Q: The target is a Panacea domain-containing protein from Paracoccaceae, possibly just one domain of it: MIQFRFNPVKAAQAVHQMLVWADGTLDFHTLLKAVYFADREMLNKHARPIFGATYRAMNYGPVPLQVYEMLKAEPYWLSEIGADEYPWVRQGSRVSVIRGDNRNPETDHLARIELELLESALNKSRGMTFDQRTRETHGMDWVQGTQRYDERMAYEDMIAPDHPLREELIEDLEAMGPRIVL

The starting minibinder has 73 residues: MENPFIEESLERYKALVDAYEREAAGEAEEFDDGLLDDLDEVADDLRKQFAKAYPDPMLIGAGFDLLFDLANQ

Co-folded model of the target and the binder:
């Protein structure tokens, strides 16, 4: 089974940047699916995910669990990112950037290609309704996840079945995944 | 397909999706921190009821998409 070490600083920077791109506010579902779209594309095109999150096959589509915890403002992640507070506040199913008018997100832990994929994925996700995002993300990786114990999605299932280097990529990531610095 | 529990659960699911969309749009009068978890619970109950009626796993995805269609019109 492919496993990665989750990078919470990258995840927090990505959420903050996506909020800024969205003019300050996003709902959870739009944001979580944008993360999934970007991660899937990164994996297939560049042989690694962006964050190394654990995905669960929730009924409304794949959920990167650690990112979901951060959106819910779970205090556990604050020590991991070296912060006293998140750069956003939660209100129900929405997160909004804390207004300090010059709050440009730090993105020094995100590569240029990762930012490009996140922006493209966010624009795609924002163009959908809740139901459209849900249906769009009920692919085979999600279906396989719903049948596993604890509903965990496998990264190998997120790799396209016709990926030209599929077997080699799976072997490489199974061997190196926990040691890759994302 | 005429199960009163399924119909009641579909109505609840639709109401939760409507509430979610109002929250997402900033049009809600009260915000509910548990809304997505409630949506997942109701959807899970519907999927379990569908699995009892249609035990073939290949049909569960199609049945779930049908439930989404009915919940949205």
């Amino acid at each position: 089974m492919i496993q990665f070490r989750f990078n919470p600083v990258k995840a927090a920077q990505a959420v903050h940047q996506m909020l800024v791109w969205a003019d300050g506010t996003l709902d959870f579902h739009t944001l979580l699916k944008a993360v999934y779209f970007a991660d899937r594309e990164m994996l297939n095109k560049h042989a690694r995910p962006i964050f190394g999150a654990t995905y669960r096959a929730m009924n409304y589509g794949p959920v990167p669990l650690q990112v979901y915890e951060m959106l819910k403002a779970e205090p556990y992640w604050l020590s991991e990112i070296g912060a006293d507070e998140y750069p956003w506040v939660r209100q129900g199913s929405r997160v909004s950037v804390i207004r300090g008018d010059n709050r440009n997100p730090e993105t020094d832990h995100l590569a240029r290609i990762e930012l490009e994929l996140l922006e493209s994925a966010l624009n795609k996700s924002r163009g959908m309704t809740f139901d459209q995002r849900t249906r769009e993300t009920h692919g085979m990786d999600w279906v396989q996840g719903t049948q596993r114990y604890d509903e965990r999605m496998a990264y190998e299932d997120m790799i396209a079945p016709d990926h030209p280097l599929r077997e080699e990529l799976i072997e490489d990531l199974e061997a190196m995944g926990p040691r890759i610095v994302l | 397909m005429e199960n009163p529990f399924i119909e009641e659960s579909l109505e609840r699911y639709k109401a939760l999706v409507d509430a979610y969309e109002r929250e997402a749009a900033g049009e809600a009068e009260e915000f509910d921190d548990g809304l997505l978890d409630d949506l997942d619970e109701v959807a899970d109950d519907l999927r379990k009821q569908f699995a009892k009626a249609y035990p073939d796993p290949m049909l569960i995805g199609a049945g779930f998409d049908l439930l989404f269609d009915l919940a949205n019109q």

Where do they meet?

A: The binder uses three helices and a loop. Helix 1 lies against target D27, H29, S93 and F130, and the loop runs beside target R90 to G92. Helix 2 crosses target F28, N59 and Y60, while helix 3 reaches target D131 to H138. All structures and binding outcomes here are in silico predictions, not measurements.

Q: The opening round is D to V at position 44, in helix 2, where the aspartate sits near the like charge of target E151. What is the expected binding outcome?

A: Probably unchanged binding, so the starting design remains the incumbent. Valine removes the charge and only grazes target N59, suggesting that the repulsion costs little.

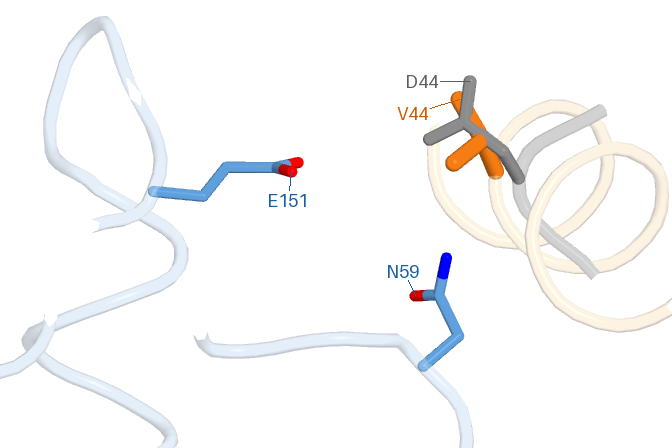
D to V at position 44 near target N59 and E151, with the old side chain gray, the new one orange and target residues blue. Dashes in these pictures mark polar contacts in a single prediction; the text counts only contacts that most of the models share.

Q: Next come E to M at position 21 and D to M at position 44. Binder E21, in helix 1, hydrogen-bonds to the backbone of target F130, and D44 is still near target E151. Could the pair give a tighter hold?

A: No, a looser hold is predicted. Binder M21 rests against target F130 without the hydrogen bond, and M44 skims target N59 and E151. The lost bond may matter, but neither mutation is tested alone.

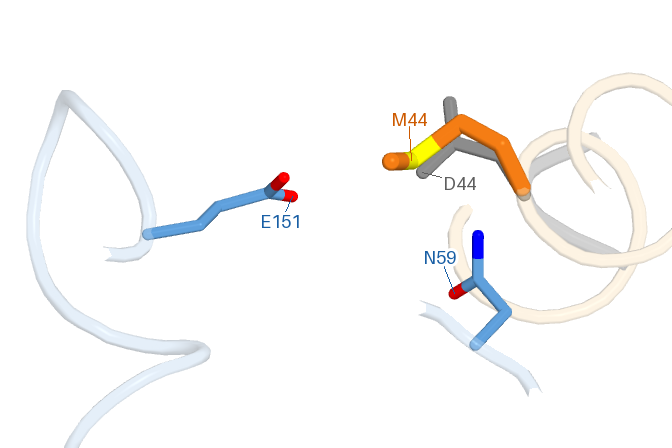
D to M at position 44, with target N59 and E151.

Q: Binder R47, in helix 2, hydrogen-bonds to target N59, touches T146 and forms a salt bridge with E151. With R to H at position 47, is binding tightened or loosened?

A: Seemingly neither, in the model. The shorter histidine makes no lasting target contact, so the arginine's interactions look dispensable here.

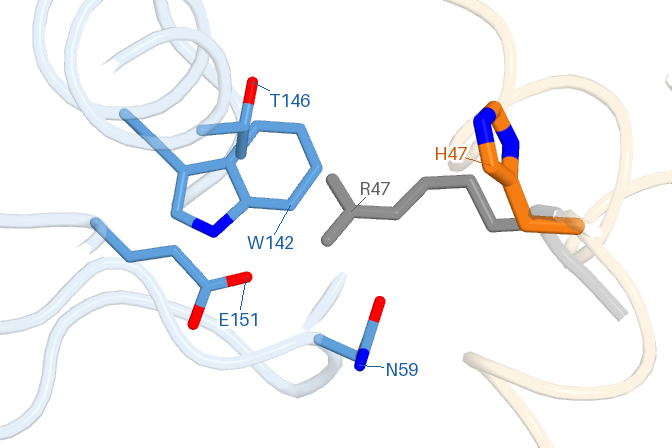
R to H at position 47, with target N59, W142, T146 and E151.

Q: Binder D40, in helix 2, lies against target M58, N59 and Y60 and hydrogen-bonds to N59. Gain, loss or no change from D to W at position 40?

A: A predicted loss. Tryptophan leans on target R56, M58 and N59, but the hydrogen bonds to N59 disappear, including the one from binder R47. The bulky ring probably disrupts a close polar fit.

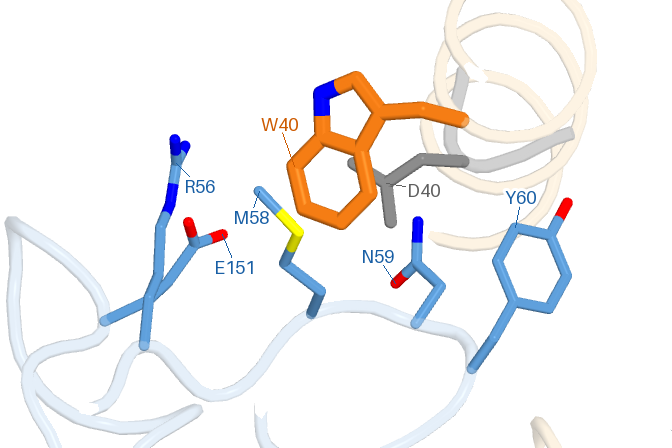
D to W at position 40, with target R56, M58, N59, Y60 and E151.

Q: In the binder's loop, D33 meets target R90 through a salt bridge, packing and a backbone hydrogen bond, and also bonds to the backbone of target G92. Is D to E at position 33 something I'd regret ordering?

A: No, it improves predicted binding and becomes the incumbent. Glutamate keeps the packing and backbone bond with target R90 but loses the salt bridge and the G92 bond. Elsewhere, binder Y13 gains contact with target Y60 and D131, and binder F31 shifts from target G92 to R94. The local contacts don't explain the gain, which may come from this resettling.

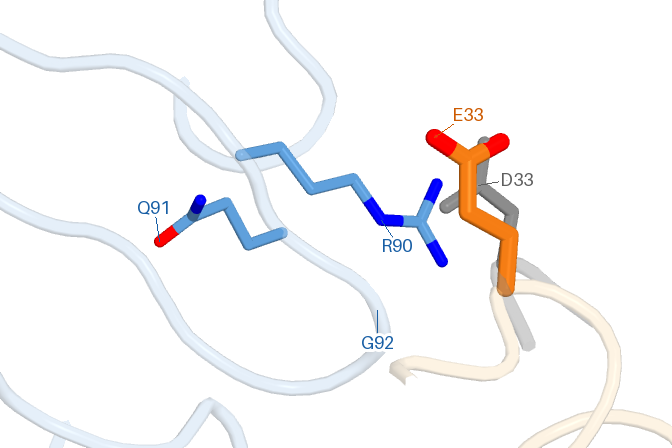
D to E at position 33, with target R90, Q91 and G92.

Q: Its loop neighbour, binder D32, only brushes target G92 and S93. Summarise the binding consequence of D to F at position 32.

A: Greatly reduced binding is predicted, with no reliable placement on the target and so no contacts to interpret. Perhaps the loop needs a small polar residue to keep its shape.

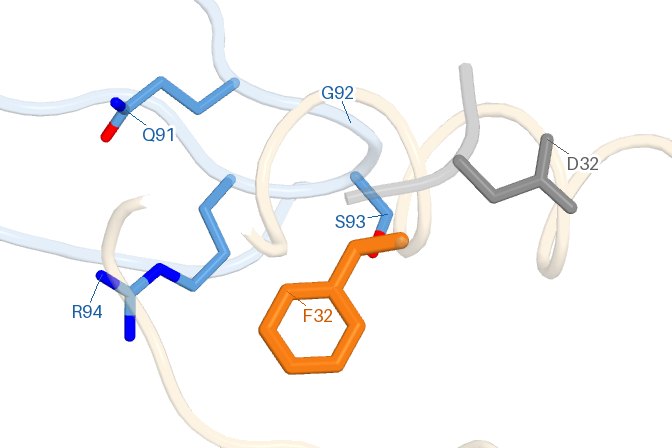
D to F at position 32, overlaid on the earlier design's pose, with target Q91, G92, S93 and R94.

Q: Binder L36, in helix 2, nestles against target F28 and S93. What is the expected outcome of L to H at position 36?

A: Probably diminished binding. Histidine still touches target F28 and adds a hydrogen bond to S93, but binder E33 loses its grip on target R90. A flat, polar ring may suit this spot less well than an aliphatic side chain.

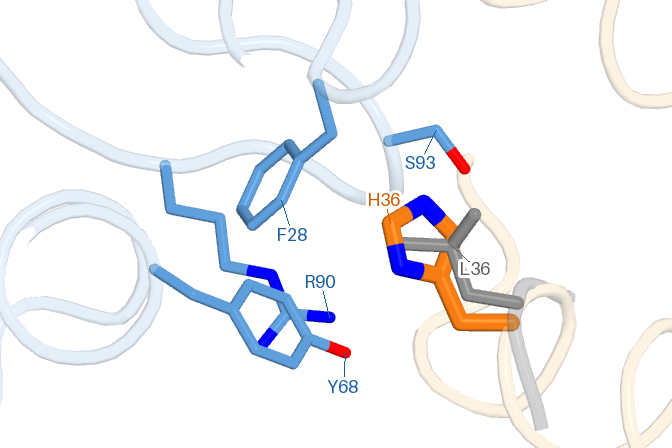
L to H at position 36, with target F28, Y68, R90 and S93.

Q: In the incumbent, binder D44 hydrogen-bonds to target N59. Could D to Q at position 44 tighten the hold?

A: No, the modelled hold stays similar. Glutamine makes a hydrogen bond to the same residue. Since valine is also tolerated, this position appears to demand little.

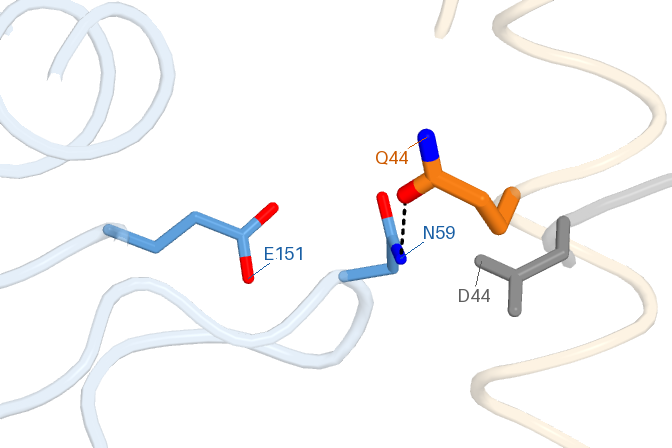
D to Q at position 44, with target N59 and E151.

Q: This round combines F to S at position 31 with R to H at position 47. Binder F31, in the loop, lies against target Q91 and R94, while R47 pairs with target E151. Tightened or loosened?

A: Much loosened, by the look of the prediction. Serine retains only target Q91, and histidine again has no stable partner. The histidine alone makes little difference in the starting design, so suspicion falls on losing the phenylalanine ring, though the serine is never tested separately.

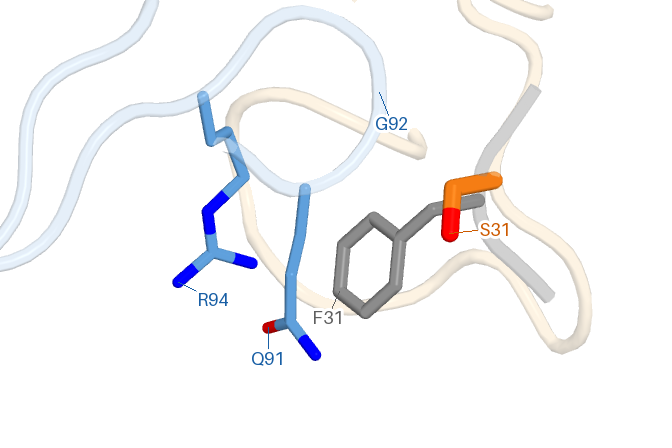
F to S at position 31, with target Q91, G92 and R94.

Q: Binder E33 has its packing and backbone bond with target R90, and G61, in helix 3, just grazes target W142. Gain, loss or no change from E to Q at position 33 plus G to D at position 61?

A: No predicted change. Glutamine preserves both R90 contacts, and aspartate lightly touches target V143, T146 and Q147. Unless the two effects cancel, position 33 needs no negative charge.

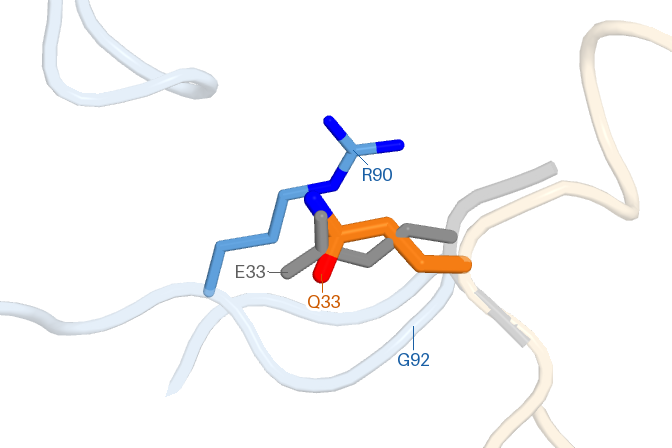
E to Q at position 33, with target R90 and G92.

Q: Would I regret ordering E to N at position 33 with L to I at position 36? The old residues touch target R90 and target F28 and S93, respectively.

A: Not really; computed binding is about the same, and the incumbent stays. Asparagine keeps the R90 contacts and bonds to the backbone of target G92. Isoleucine covers the same target residues as leucine, consistent with a preference for aliphatic packing.

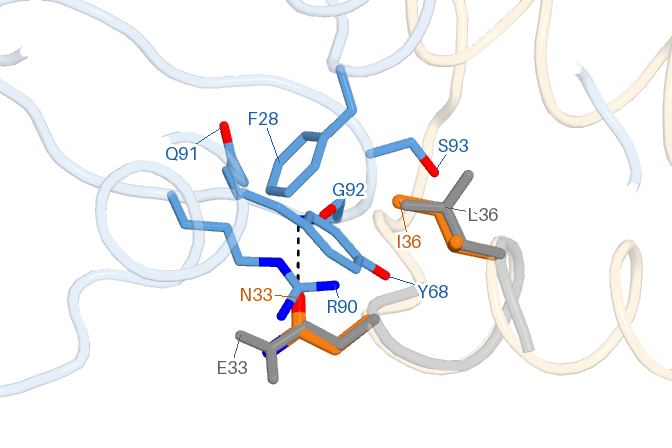
L to I at position 36 and E to N at position 33, with target F28, Y68, R90, Q91, G92 and S93.

Q: Binder Y13, in helix 1, rests on target Y60 and hydrogen-bonds to target D131. Summarise the consequence of Y to F at position 13.

A: Greatly enhanced binding is predicted, and this becomes the incumbent. Phenylalanine keeps the Y60 contact without the hydrogen bond, and binder F68 now meets target F130. Burying a hydroxyl means stripping away its water, which may cost more here than the bond repays.

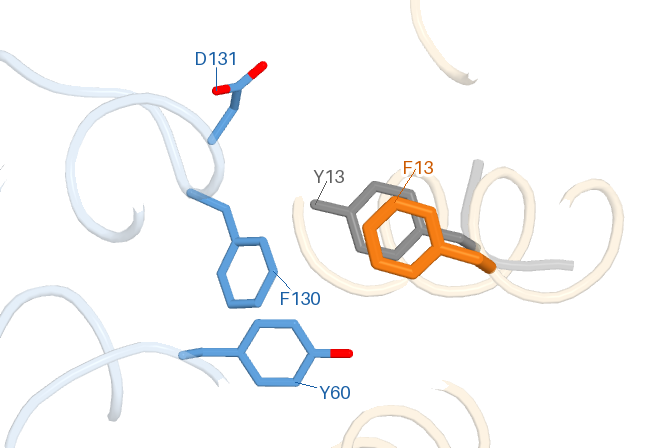
Y to F at position 13, with target Y60, F130 and D131.

Q: With binder F13 against target Y60, what is the expected outcome of F to W at position 13?

A: Probably much diminished binding. Tryptophan leaves target Y60 for F130 and hydrogen-bonds to D131, while binder F31 loses target R94. Both rings that bond to D131 fare worse than phenylalanine, suggesting that a compact, nonpolar ring fits best.

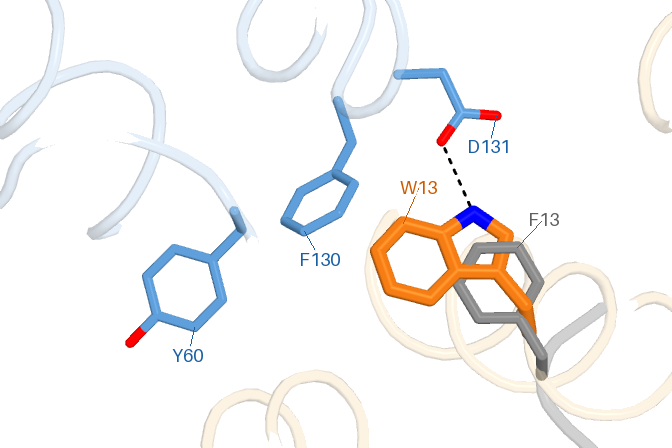
F to W at position 13, with target Y60, F130 and D131.

Q: Binder L36 still sits against target F28 and S93. Could L to E at position 36 give a tighter hold?

A: No, the predicted hold is far looser, and the binder finds no convincing position. Burying a charge beside target F28 is probably costly, in keeping with the milder setback from histidine.

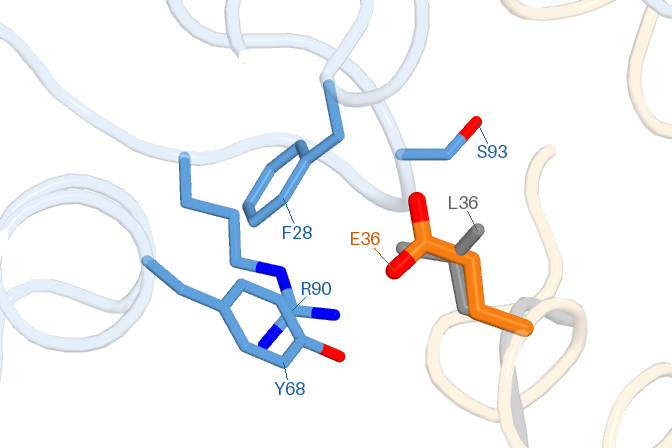
L to E at position 36, overlaid on the earlier design's pose, with target F28, Y68, R90 and S93.

Q: The binder's M58, in helix 3, touches target M140 and V143. With M to N at position 58, is binding tightened or loosened?

A: Seemingly neither, as modelled. Asparagine gives up that packing and hydrogen-bonds to target Q147, apparently an even trade.

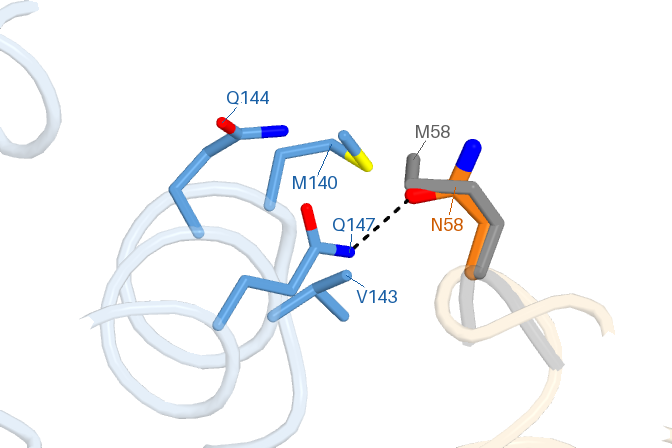
M to N at position 58, with target M140, V143, Q144 and Q147.

Q: Binder I60, also in helix 3, fits against target W142, V143 and T146. Gain, loss or no change from I to E at position 60?

A: A large predicted loss. Glutamate keeps no consistent target contact, and distant interactions go too, including binder F13 with target Y60 and binder E21 with target F130. This largely hydrophobic patch probably rejects the charge, shifting the whole binder.

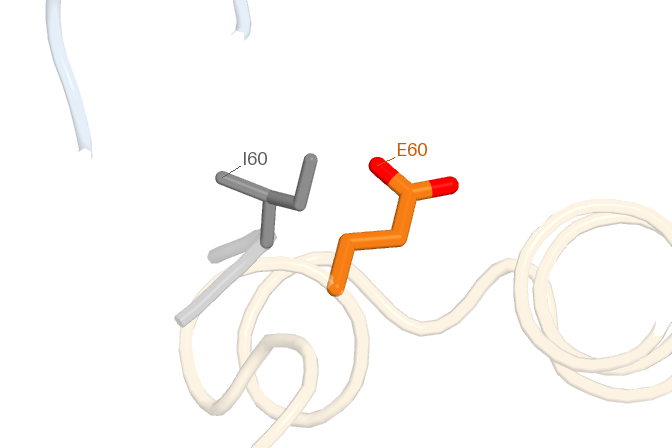
I to E at position 60, with the old binder overlaid on the new pose and no target residue near enough to draw.

Q: Binder A43, in helix 2, touches target N59 and Y60, and binder F64, in helix 3, lies against target N59, H138 and W142. Would I regret A to G at position 43 together with F to Y at position 64?

A: No, the pair improves predicted binding and becomes the incumbent. Glycine's backbone hydrogen-bonds to target Y60, while tyrosine keeps the ring's packing and adds a hydrogen bond to target N59. Removing a methyl may make room, and the hydroxyl finds a partner, but the credit cannot be divided.

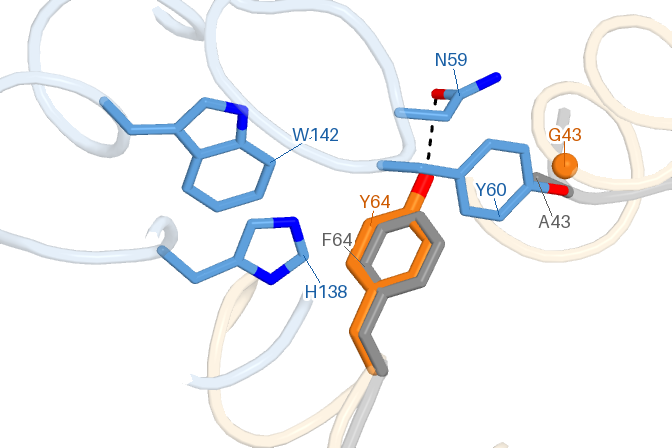
F to Y at position 64 and A to G at position 43, with target N59, Y60, H138 and W142.

Q: Which design is best overall?

A: That incumbent, which is predicted to bind far better than the start, with a confidently modelled interface. It carries Y to F at position 13, D to E at position 33, A to G at position 43 and F to Y at position 64.

Its sequence is: MENPFIEESLERFKALVDAYEREAAGEAEEFDEGLLDDLDEVGDDLRKQFAKAYPDPMLIGAGYDLLFDLANQ

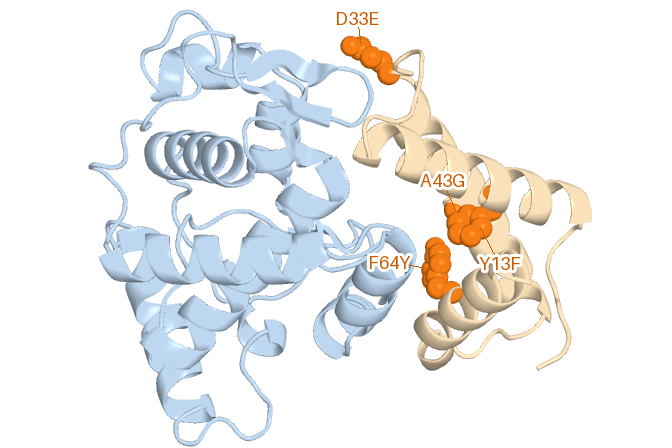
The final complex, with the target pale blue, the binder pale orange and side chains that differ from the start as orange spheres.

Q: What does this target want from a binder?

A: The predictions favor well-fitted hydrophobic side chains: phenylalanine at binder position 13 against target Y60, leucine or perhaps isoleucine at 36 against target F28, isoleucine at 60 against target W142 and V143, and probably phenylalanine at 31 against target Q91 and R94.

Around target N59 and Y60, they favor close polar contacts, with aspartate at binder position 40 and the pairing of glycine at 43 with tyrosine at 64. Position 33 does better with glutamate than aspartate, though amides appear acceptable. Binder Y20 and E23 hydrogen-bond around target D27 and S93 in both the starting and final designs, but their importance is untested. Positions 44, 47 and 58 tolerate the substitutions tried singly.

The predictions argue against glutamate at 36 or 60, histidine at 36, tryptophan at 13 or 40 and phenylalanine at 32, and against adding a hydrogen bond at the expense of a good hydrophobic fit.